# Designing a minibinder against a bacterial luciferase-like protein

The target is a bacterial protein containing a luciferase-like domain, and the sequence here may represent just one domain. The site lies near its C-terminus, on helices and adjoining loops.

Target sequence: MSKEISVLLPGSFFEDGFNNKLDYLAKKNIKNIYLFDHSINPSDEKKSMYSIKKGLSVIHENTNYSFNLGVCVLNINVRKIDVLFSEYINPMLEIKNFRLGLGTGDNRYEENRIKYSNNLDYIINDLINKYTFSIDGNNLFIGGTSQKKIDLIKKYSVGINQWFGDEKKLISIYENIDKNKPILGRLSHCQNIQKINENPFTIFEQILVLKDSNIKNFYSQIDMILL

Starting binder, a helical miniprotein of 81 residues: GDDSDDDDDALAQLAATLDFGKENGVSPDVSEIKALIRKISKKNGFNKVRDILRPAYFDFPPDEQEELLPLMKKLKAAFSR

This is the structural model for those sequences.
């Protein structure tokens, strides 16, 4: 039985030949596809060439494949709260079983786009009260592990994602959750593709961050991952 | 010698070559890497080459990736079940 592969798509994916790239992912049975909301790709520090909104629209409109789609993660502080909901969150949640990761941003990768201080607690509360999330379909999670975020994870039973993080800290957070408020959301860890063999913990989905590259590099990345 | 020992020497050299380049900021010689891969004679050796090479492979320039990937595919096919 082959391991289920999850990938996080770089901005270069959407430049040339993206239909052929989508066909290739489907042909290779890569079903879990994520986008990110950084200006600079943390995995190779290249400027991202494609907006997360446009990327998701392109995939959603131009695919008849049964991909599991998500964002890992949407930055809540790049846009005013009403734009965040109307142009990003609401359209994303119209996609069936969409995997919605929320985060507050990382100044190293945003090129001064972080201009707001929206309330993550309020956003999560609003989403849980307005949208159905179940154990089997609970696709809401928080990116990062600051104490404030840990408190929200515990408060709302939402999931955890960490980029390049300490997997042992993630496991510790998971194991120390009150049994009355278990973590019900999606558990994942974004890793550089170079660390493909460094995920010893099976409860966290490994999401491989693909590098920005030309078409040849994309196909060879996928082929090498699957060898 | 043991056939297992032969692959172990090639695997150790491959790992050392990649570690040296990383620690000293020098790109590994793709020709040397290809020669070491060609020494692999057993299926367990292929799996180990794949696991050692794969992390470094993703940082190679595209033209070097194009040189190495077909060799790895050919090696895997030679030992397919």
């Amino acid at each position: 039985m082959s391991k289920e592969i999850s990938v996080l798509l770089p901005g270069s994916f959407f430049e040339d030949g993206f239909n052929n790239k989508l066909d290739y992912l489907a042909k290779k049975n890569i079903k879990n596809i994520y986008l990110f909301d950084h200006s600079i790709n943390p995995s190779d520090e290249k400027k991202s060439m494609y907006s997360i909104k446009k990327g998701l629209s392109v995939i959603h409109e131009n695919t008849n494949y049964s991909f599991n789609l998500g964002v890992c993660v949407l930055n809540i502080n790049v846009r005013k709260i009403d734009v965040l909901f109307s142009e990003y969150i609401n359209p994303m949640l119209e996609i069936k079983n969409f995997r919605l990761g929320l985060g507050t941003g990382d100044n190293r990768y945003e090129e001064n786009r972080i201009k707001y201080s929206n309330n993550l607690d309020y956003i999560i509360n609003d989403l849980i009260n307005k949208y159905t999330f179940s154990i089997d379909g609970n696709n809401l999670f928080i990116g990062g592990t600051s104490q404030k975020k840990i408190d929200l994870i515990k408060k709302y039973s939402v999931g955890i994602n960490q980029w390049f993080g300490d997997e042992k800290k993630l496991i510790s957070i998971y194991e120390n959750i009150d049994k009355n408020k278990p973590i019900l959301g999606r558990l994942s860890h974004c890793q550089n593709i170079q660390k493909i063999n460094e995920n010893p913990f099976t409860i966290f989905e490994q999401i491989l961050v693909l590098k920005d590259s030309n078409i040849k590099n994309f196909y060879s990345q996928i082929d090498m991952i699957l060898l | 010698g043991d056939d297992s020992d032969d692959d172990d020497d090639a695997l150790a050299q491959l790992a050392a070559t990649l570690d040296f380049g990383k620690e000293n900021g020098v790109s590994p010689d793709v020709s040397e890497i290809k020669a070491l891969i060609r020494k692999i004679s057993k299926k367990n050796g292929f799996n180990k080459v794949r696991d050692i090479l794969r992390p470094a492979y993703f940082d190679f320039p595209p033209d070097e990736q194009e040189e190495l990937l077909p060799l790895m595919k050919k090696l895997k096919a030679a030992f397919s079940r």

Every structure, gain and loss described here is computed rather than measured. Each round makes several mutations in the best design so far and compares the variant with that design.

## Round 1

What happens when the starting binder receives R54E, E64Q and K73F? The result is a large predicted loss, and the mutations are discarded.

Binder R54, in helix 3, lies against target I196 and M224 and hydrogen-bonds to the backbone of M224 and L227. Glutamate cannot donate those bonds. In helix 4, phenylalanine removes binder K73's salt bridge to target D223, while E64 has no lasting contact. The variant cannot be placed reliably, and either lost positive charge could be responsible.

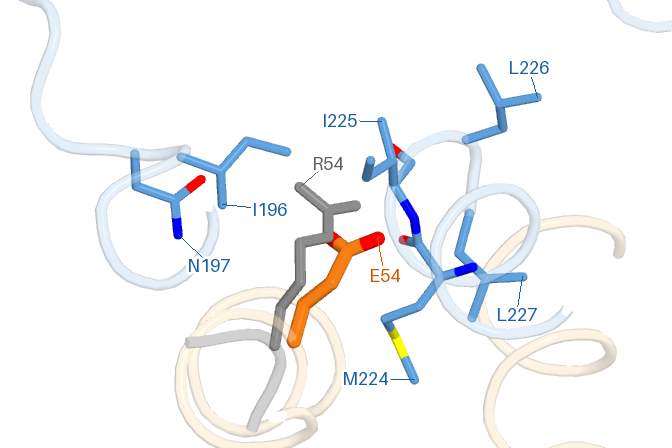
R54E near target I196, M224 and L227, overlaid on the earlier pose, with the old side chain gray, the new one orange and target residues blue. Each close-up shows one of several predicted models, with close polar atoms joined by dashes; a bond that most other predictions lack is treated as absent in the text.

## Round 2

How do V49A, E66F and L69D fare together? Predicted affinity decreases sharply, so the starting design stays.

Binder L69, in helix 4, nestles against target S220, D223 and M224. Aspartate removes that hydrophobic surface and may repel D223, which could explain why no dependable binding mode emerges. Binder E66 only grazes target K216, and V49 makes no regular contact.

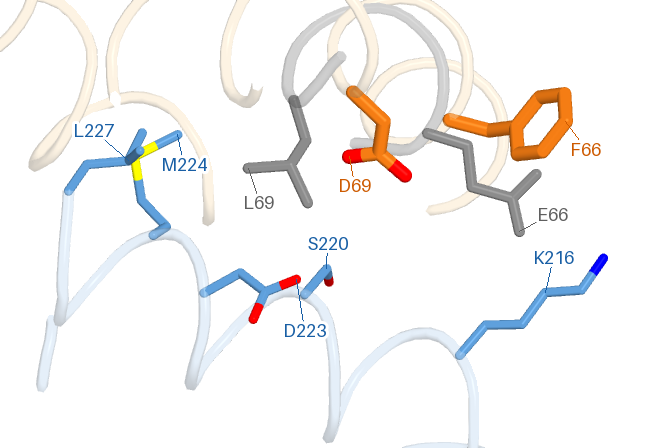
L69D and E66F near target K216, D223 and M224, overlaid on the earlier pose.

## Round 3

What about R54I with E66Y? The pair is predicted to be strongly deleterious and is dropped.

Isoleucine is hydrophobic, like target I196 and M224, but it lacks arginine's reach and side-chain hydrogen bonds. The model finds no convincing placement, though the bulky tyrosine at binder position 66 may share the blame.

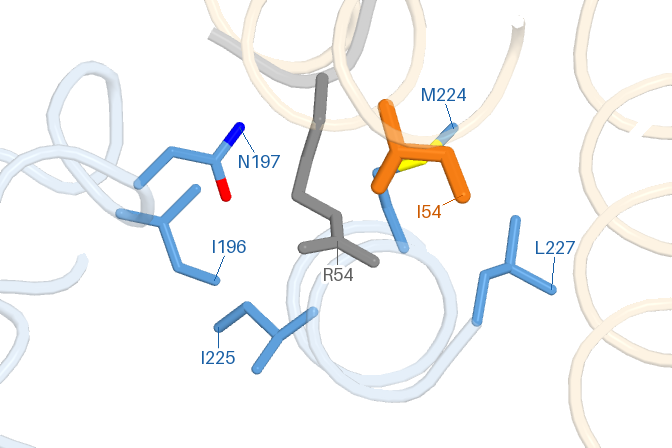
R54I near target I196, M224 and L227, overlaid on the earlier pose.

## Round 4

What do R54L and K76L do? They are predicted to diminish binding greatly, and neither is kept.

Binder K76, in helix 4, rests on target L227, a contact leucine might plausibly preserve. Leucine at 54, however, cannot bond to the target's backbone as arginine does. The pose again becomes uncertain, suggesting that hydrophobic bulk alone is insufficient there.

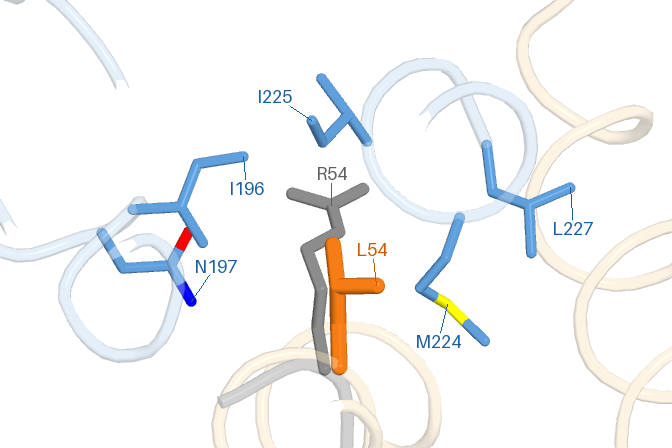
R54L near target I196, M224 and L227, overlaid on the earlier pose.

## Round 5

Where do T17I and E66I lead? They bring a predicted gain, and this variant becomes the best design so far.

Where glutamate merely brushed target K216, binder I66 packs against it, perhaps favoring the nonpolar stem of the lysine. Binder F46 also gains contact with target L227 as K76 loses its hold there. Position 17, in helix 1, stays out of the interface, so I66 is the likelier contributor, although it is not tested alone.

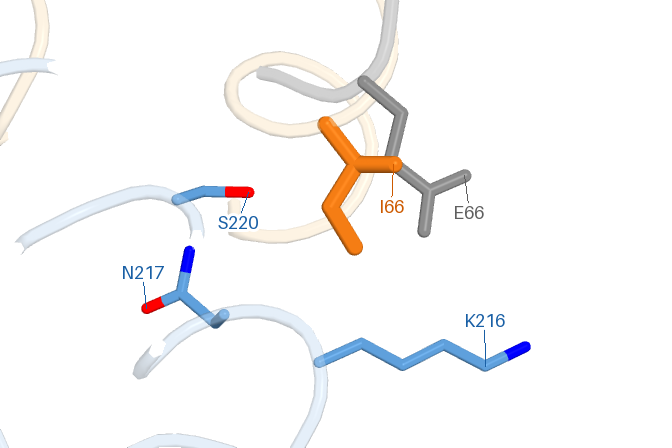
E66I beside target K216, N217 and S220.

## Round 6

With both isoleucines in place, what follows from A12K, I37L and L69N? A steep predicted loss follows, and the round 5 design stands.

Binder A12 and I37, in helices 1 and 2, have no steady target partners. Suspicion falls on asparagine at 69, a poor substitute for leucine against target M224. It is uncharged, yet the pose is again unreliable, so charge repulsion is probably not the whole story.

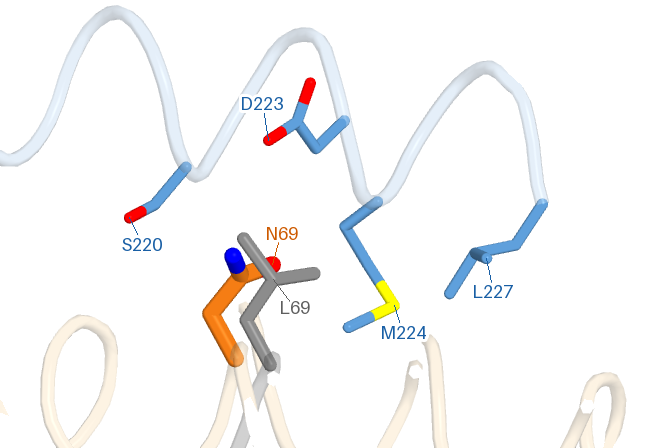
L69N beside target S220, D223 and M224.

## Round 7

How does helix 3 respond to D51R and P55T? Predicted affinity falls a long way, and both are rejected.

Binder D51 hydrogen-bonds to target N197 through a backbone group, and P55 lightly touches Q194 and N197. Reversing the charge and replacing the rigid proline may disturb this stretch, but with no trustworthy pose the cause remains open.

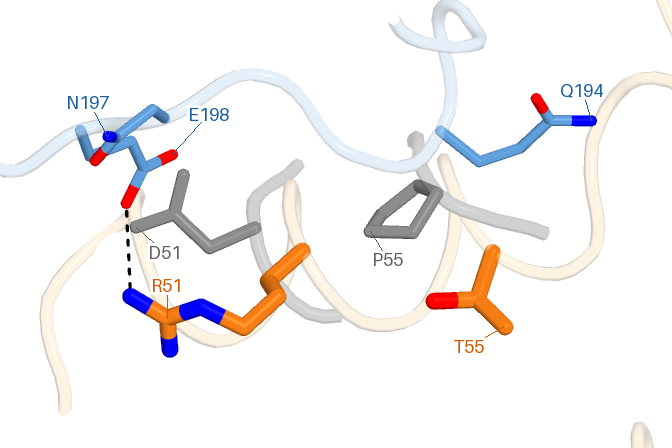
D51R and P55T beside target Q194, N197 and E198.

## Round 8

What comes of D59S and Q65N? They are predicted to be highly deleterious and are left behind.

Binder D59, in helix 3, hydrogen-bonds to target Q194 and forms a salt bridge with K211. Binder Q65, in helix 4, hydrogen-bonds to target N217. Both replacements are polar but shorter, and serine also lacks the charge. Lost reach may explain why the variant finds no clear position.

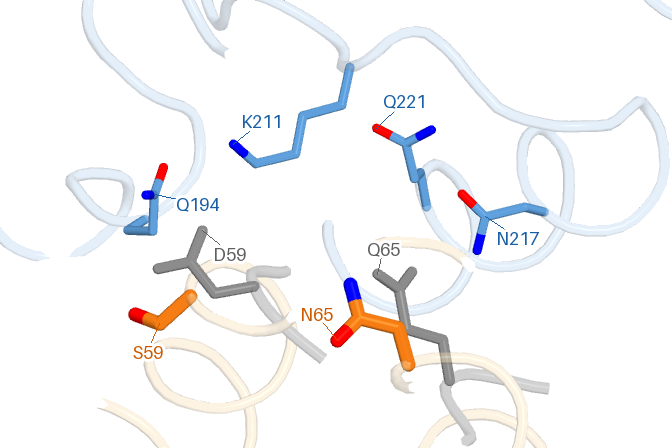
D59S and Q65N near target Q194, K211 and N217, overlaid on the earlier pose.

## Round 9

What is the effect of D9P, F58W and L69N? Predicted binding weakens drastically, and none is retained.

Binder F58, in helix 3, sits among target I193, Q221, M224 and I225, while D9 has no stable contact. The variant has no credible pose, but that says little about tryptophan. L69N already accompanied a large loss, and proline could disrupt helix 1.

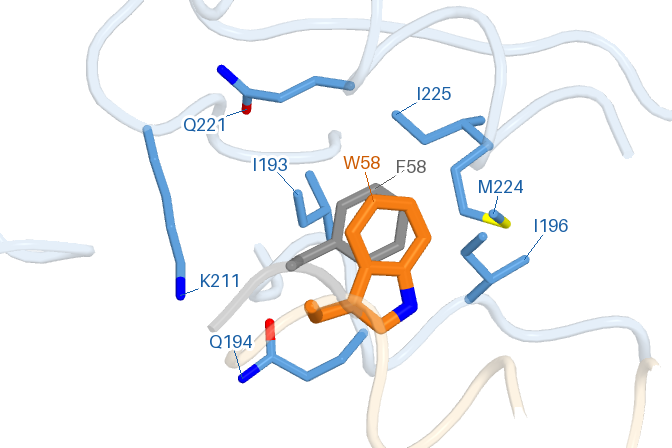
F58W among target I193, Q221, M224 and I225.

## Round 10

How do R50E and L69K turn out? They give a heavy predicted loss, leaving the round 5 design ahead.

Binder R50, in helix 3, packs against target L227 and hydrogen-bonds to its backbone, a bond glutamate is ill suited to make. Lysine at 69 might pair with target D223, but it sacrifices leucine's compact nonpolar surface. No secure pose remains, and either mutation could account for that.

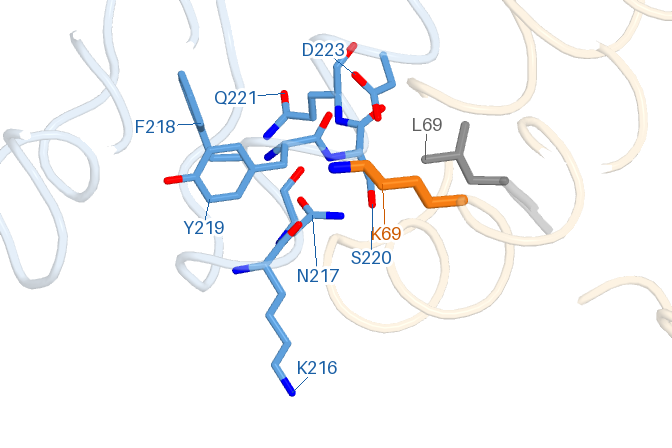
L69K near target S220, Q221 and D223, overlaid on the earlier pose.

## Round 11

What changes with R54F and I66Y? Predicted affinity decreases steeply, and the pair is set aside.

Here binder R54 hydrogen-bonds to target N197 and the backbone of M224, which phenylalanine cannot do. Tyrosine also replaces the isoleucine lying against target K216. The placement is again doubtful. Four replacements for R54 have now accompanied large losses, pointing to a need for its length and bonding ability, though none is tested alone.

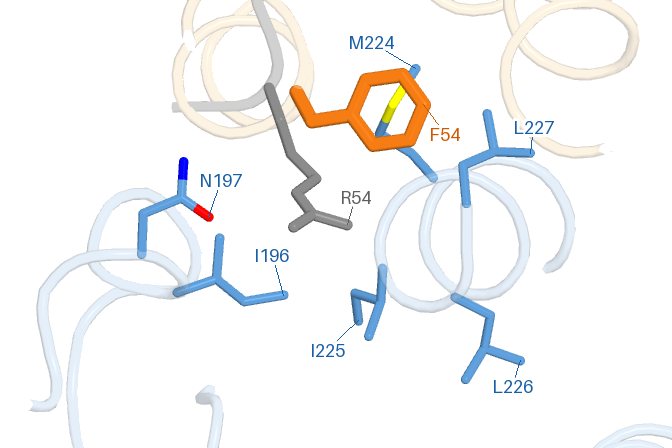
R54F near target I196, N197 and M224, overlaid on the earlier pose.

## Round 12

What if F58W is paired with P70E? The combination is predicted to boost binding, and both are carried forward.

Binder W58 keeps phenylalanine's contacts with target I193, Q221 and M224, trades I225 for Q194 and K211, and hydrogen-bonds to the backbone of I193. Tryptophan's ring NH offers a donor that phenylalanine lacks. Nearby, binder P62 forms a backbone hydrogen bond with target N217, M72 meets L227, and D59 loses its salt bridge to K211.

Position 70 has no regular target contact, but removing proline may steady helix 4, so the credit cannot be divided. Round 9's loss probably came from tryptophan's companions.

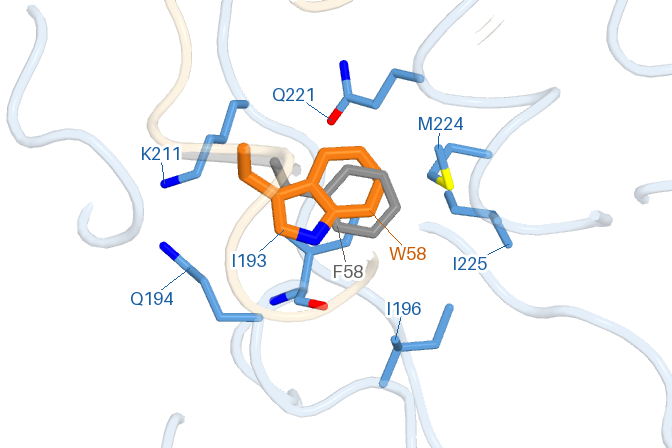
F58W beside target I193, Q194, K211 and M224.

## Round 13

How does this design take R50V and I66N? They are predicted to diminish binding substantially and are not adopted.

Binder V50 still touches target L227 but loses the bond to its backbone, and N66 only skims K216. Binder F46 loses L227, while P62 and Q65 lose their bonds to target N217. New hydrogen bonds from binder D51 to target N197 and from K76 to the L226 backbone apparently cannot compensate.

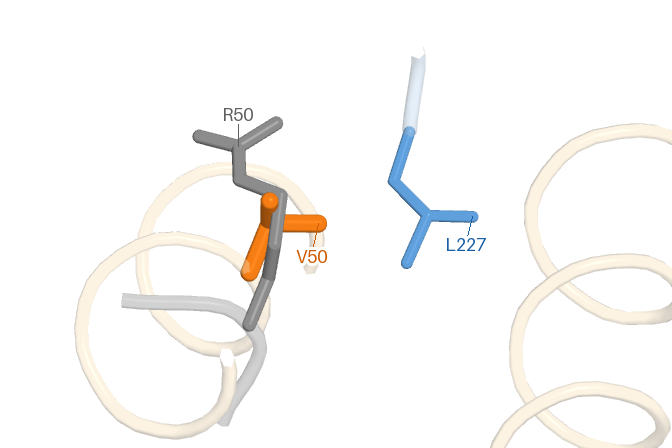
R50V beside target L227.

## Round 14

What results from D59E, M72V and K76F? There is a large predicted loss, so the round 12 design remains.

Binder M72, in helix 4, lies against target L227, which the shorter valine may not reach. By now, binder D59 only brushes target Q194, and K76 makes glancing contact with L226 and L227. Without a reliable pose, these mutations cannot be disentangled.

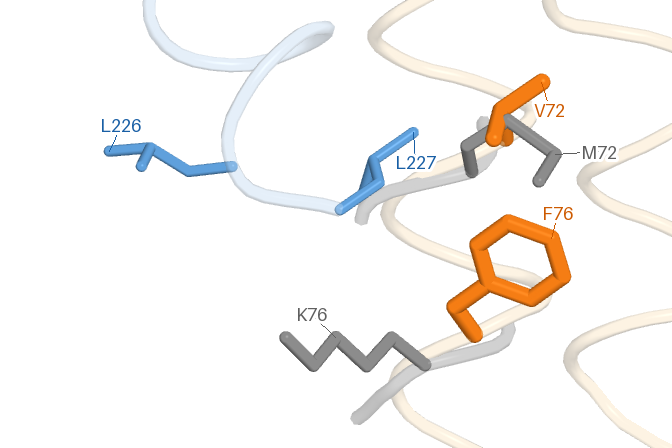
K76F and M72V beside target L226 and L227.

## Round 15

What do A15R, E64Q and K74E bring? Together they are predicted to be beneficial, and all join the best design so far.

None of these positions, in binder helices 1 and 4, contacts the target consistently before or after. Binder Y57 gains packing against target S220 and Q221, suggesting an indirect adjustment, but the contacts do not reveal its cause.

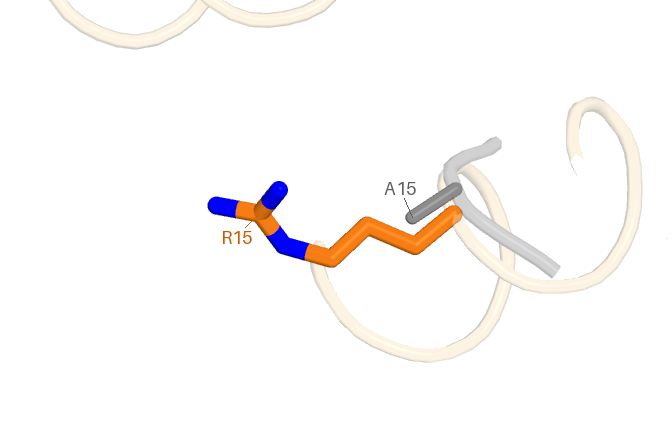
A15R, with no target residue close enough to draw.

## Round 16

And what of K22R, S27V and I37L? Predicted affinity increases, and all three are kept.

They lie in binder helix 1, a loop and helix 2, and none has a steady target partner in either design. Binder R54 actually loses a bond to the backbone of target L227, and Y57 loses contact with S220. The contacts do not explain this gain.

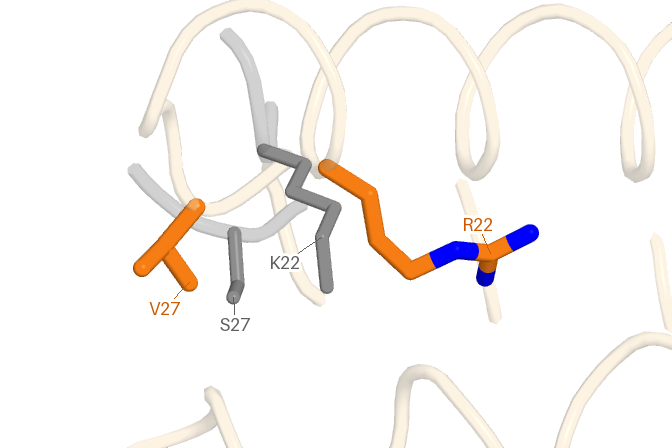
K22R and S27V, with no target residue close enough to draw.

## Round 17

How do G21A, L69N and A78R perform? They are predicted to be severely deleterious and are discarded.

Binder G21 and A78 make no lasting target contact, whereas L69 still fits against target S220, D223 and M224. With asparagine, the pose is once more unresolved. Its recurrence among different companions strengthens the inference that this spot needs a hydrophobic side chain.

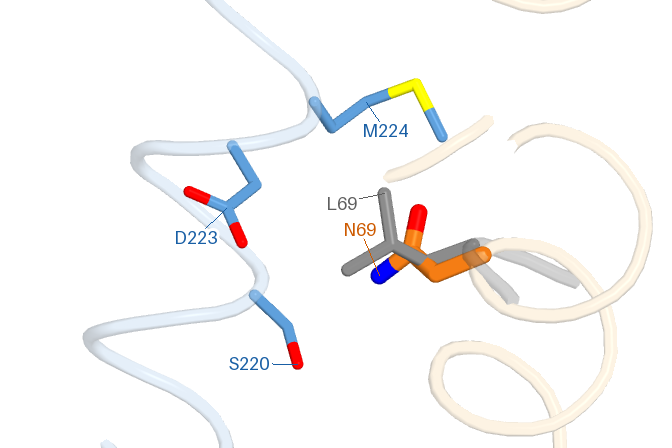
L69N near target S220, D223 and M224, overlaid on the earlier pose.

## Round 18

What happens with D51Y and P55L? Predicted affinity drops sharply, and the round 16 design stays.

Binder Y51 loses aspartate's packing and hydrogen bond with target N197, while L55 only grazes Q194. Three further binder contacts disappear: F46 with target L227, W58 with I225, and D59's bond to Q194. Gains at binder Y57, Q65 and M72 seem insufficient. As in round 7, larger side chains here may unsettle helix 3.

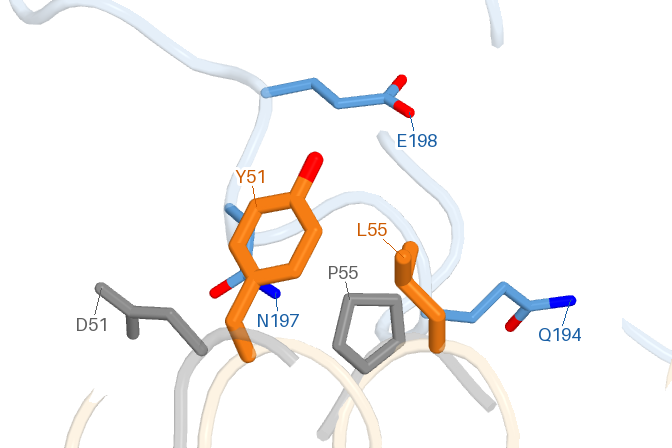
P55L and D51Y beside target Q194, N197 and E198.

## What this target wants

The best design overall comes from round 16 and carries A15R, T17I, K22R, S27V, I37L, F58W, E64Q, E66I, P70E and K74E. Its interface is modelled with confidence, and its predicted binding is far better than the starting design's.

Final sequence: GDDSDDDDDALAQLRAILDFGRENGVVPDVSEIKALLRKISKKNGFNKVRDILRPAYWDFPPDQQIELLELMKELKAAFSR

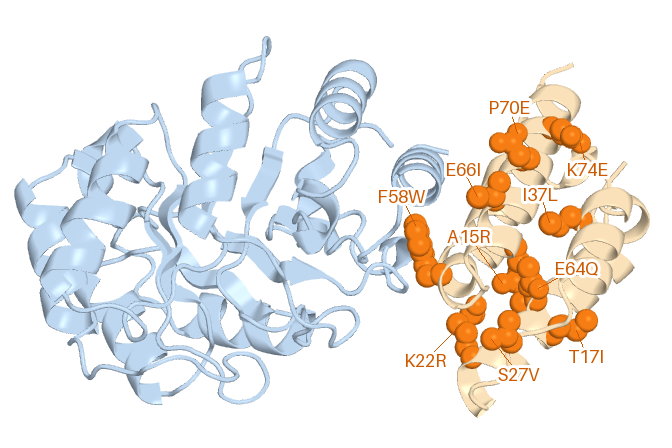
The final complex, with the target pale blue, the binder pale orange and side chains that differ from the start as orange spheres.

The predictions favor binder helices 3 and 4 gathering around target M224. In helix 3, they favor arginines at 50 and 54, which combine packing with hydrogen bonds to the target's C-terminal backbone. Tryptophan at 58 both covers hydrophobic surface and bonds to the backbone of target I193. Aspartates at 51 and 59 engage target N197 and Q194.

In helix 4, they favor leucine at 69 against target M224, isoleucine at 66 against K216, and lysine at 73 opposite D223. Binder F46 and M72 provide hydrophobic cover for target L227.

They disfavor polar or charged residues at 69, replacing either arginine, enlarging 51 and 55 together, and shortening 59 and 65 together. Mutations outside the interface can also bring predicted gains. Because every round combines mutations, each preference remains an inference.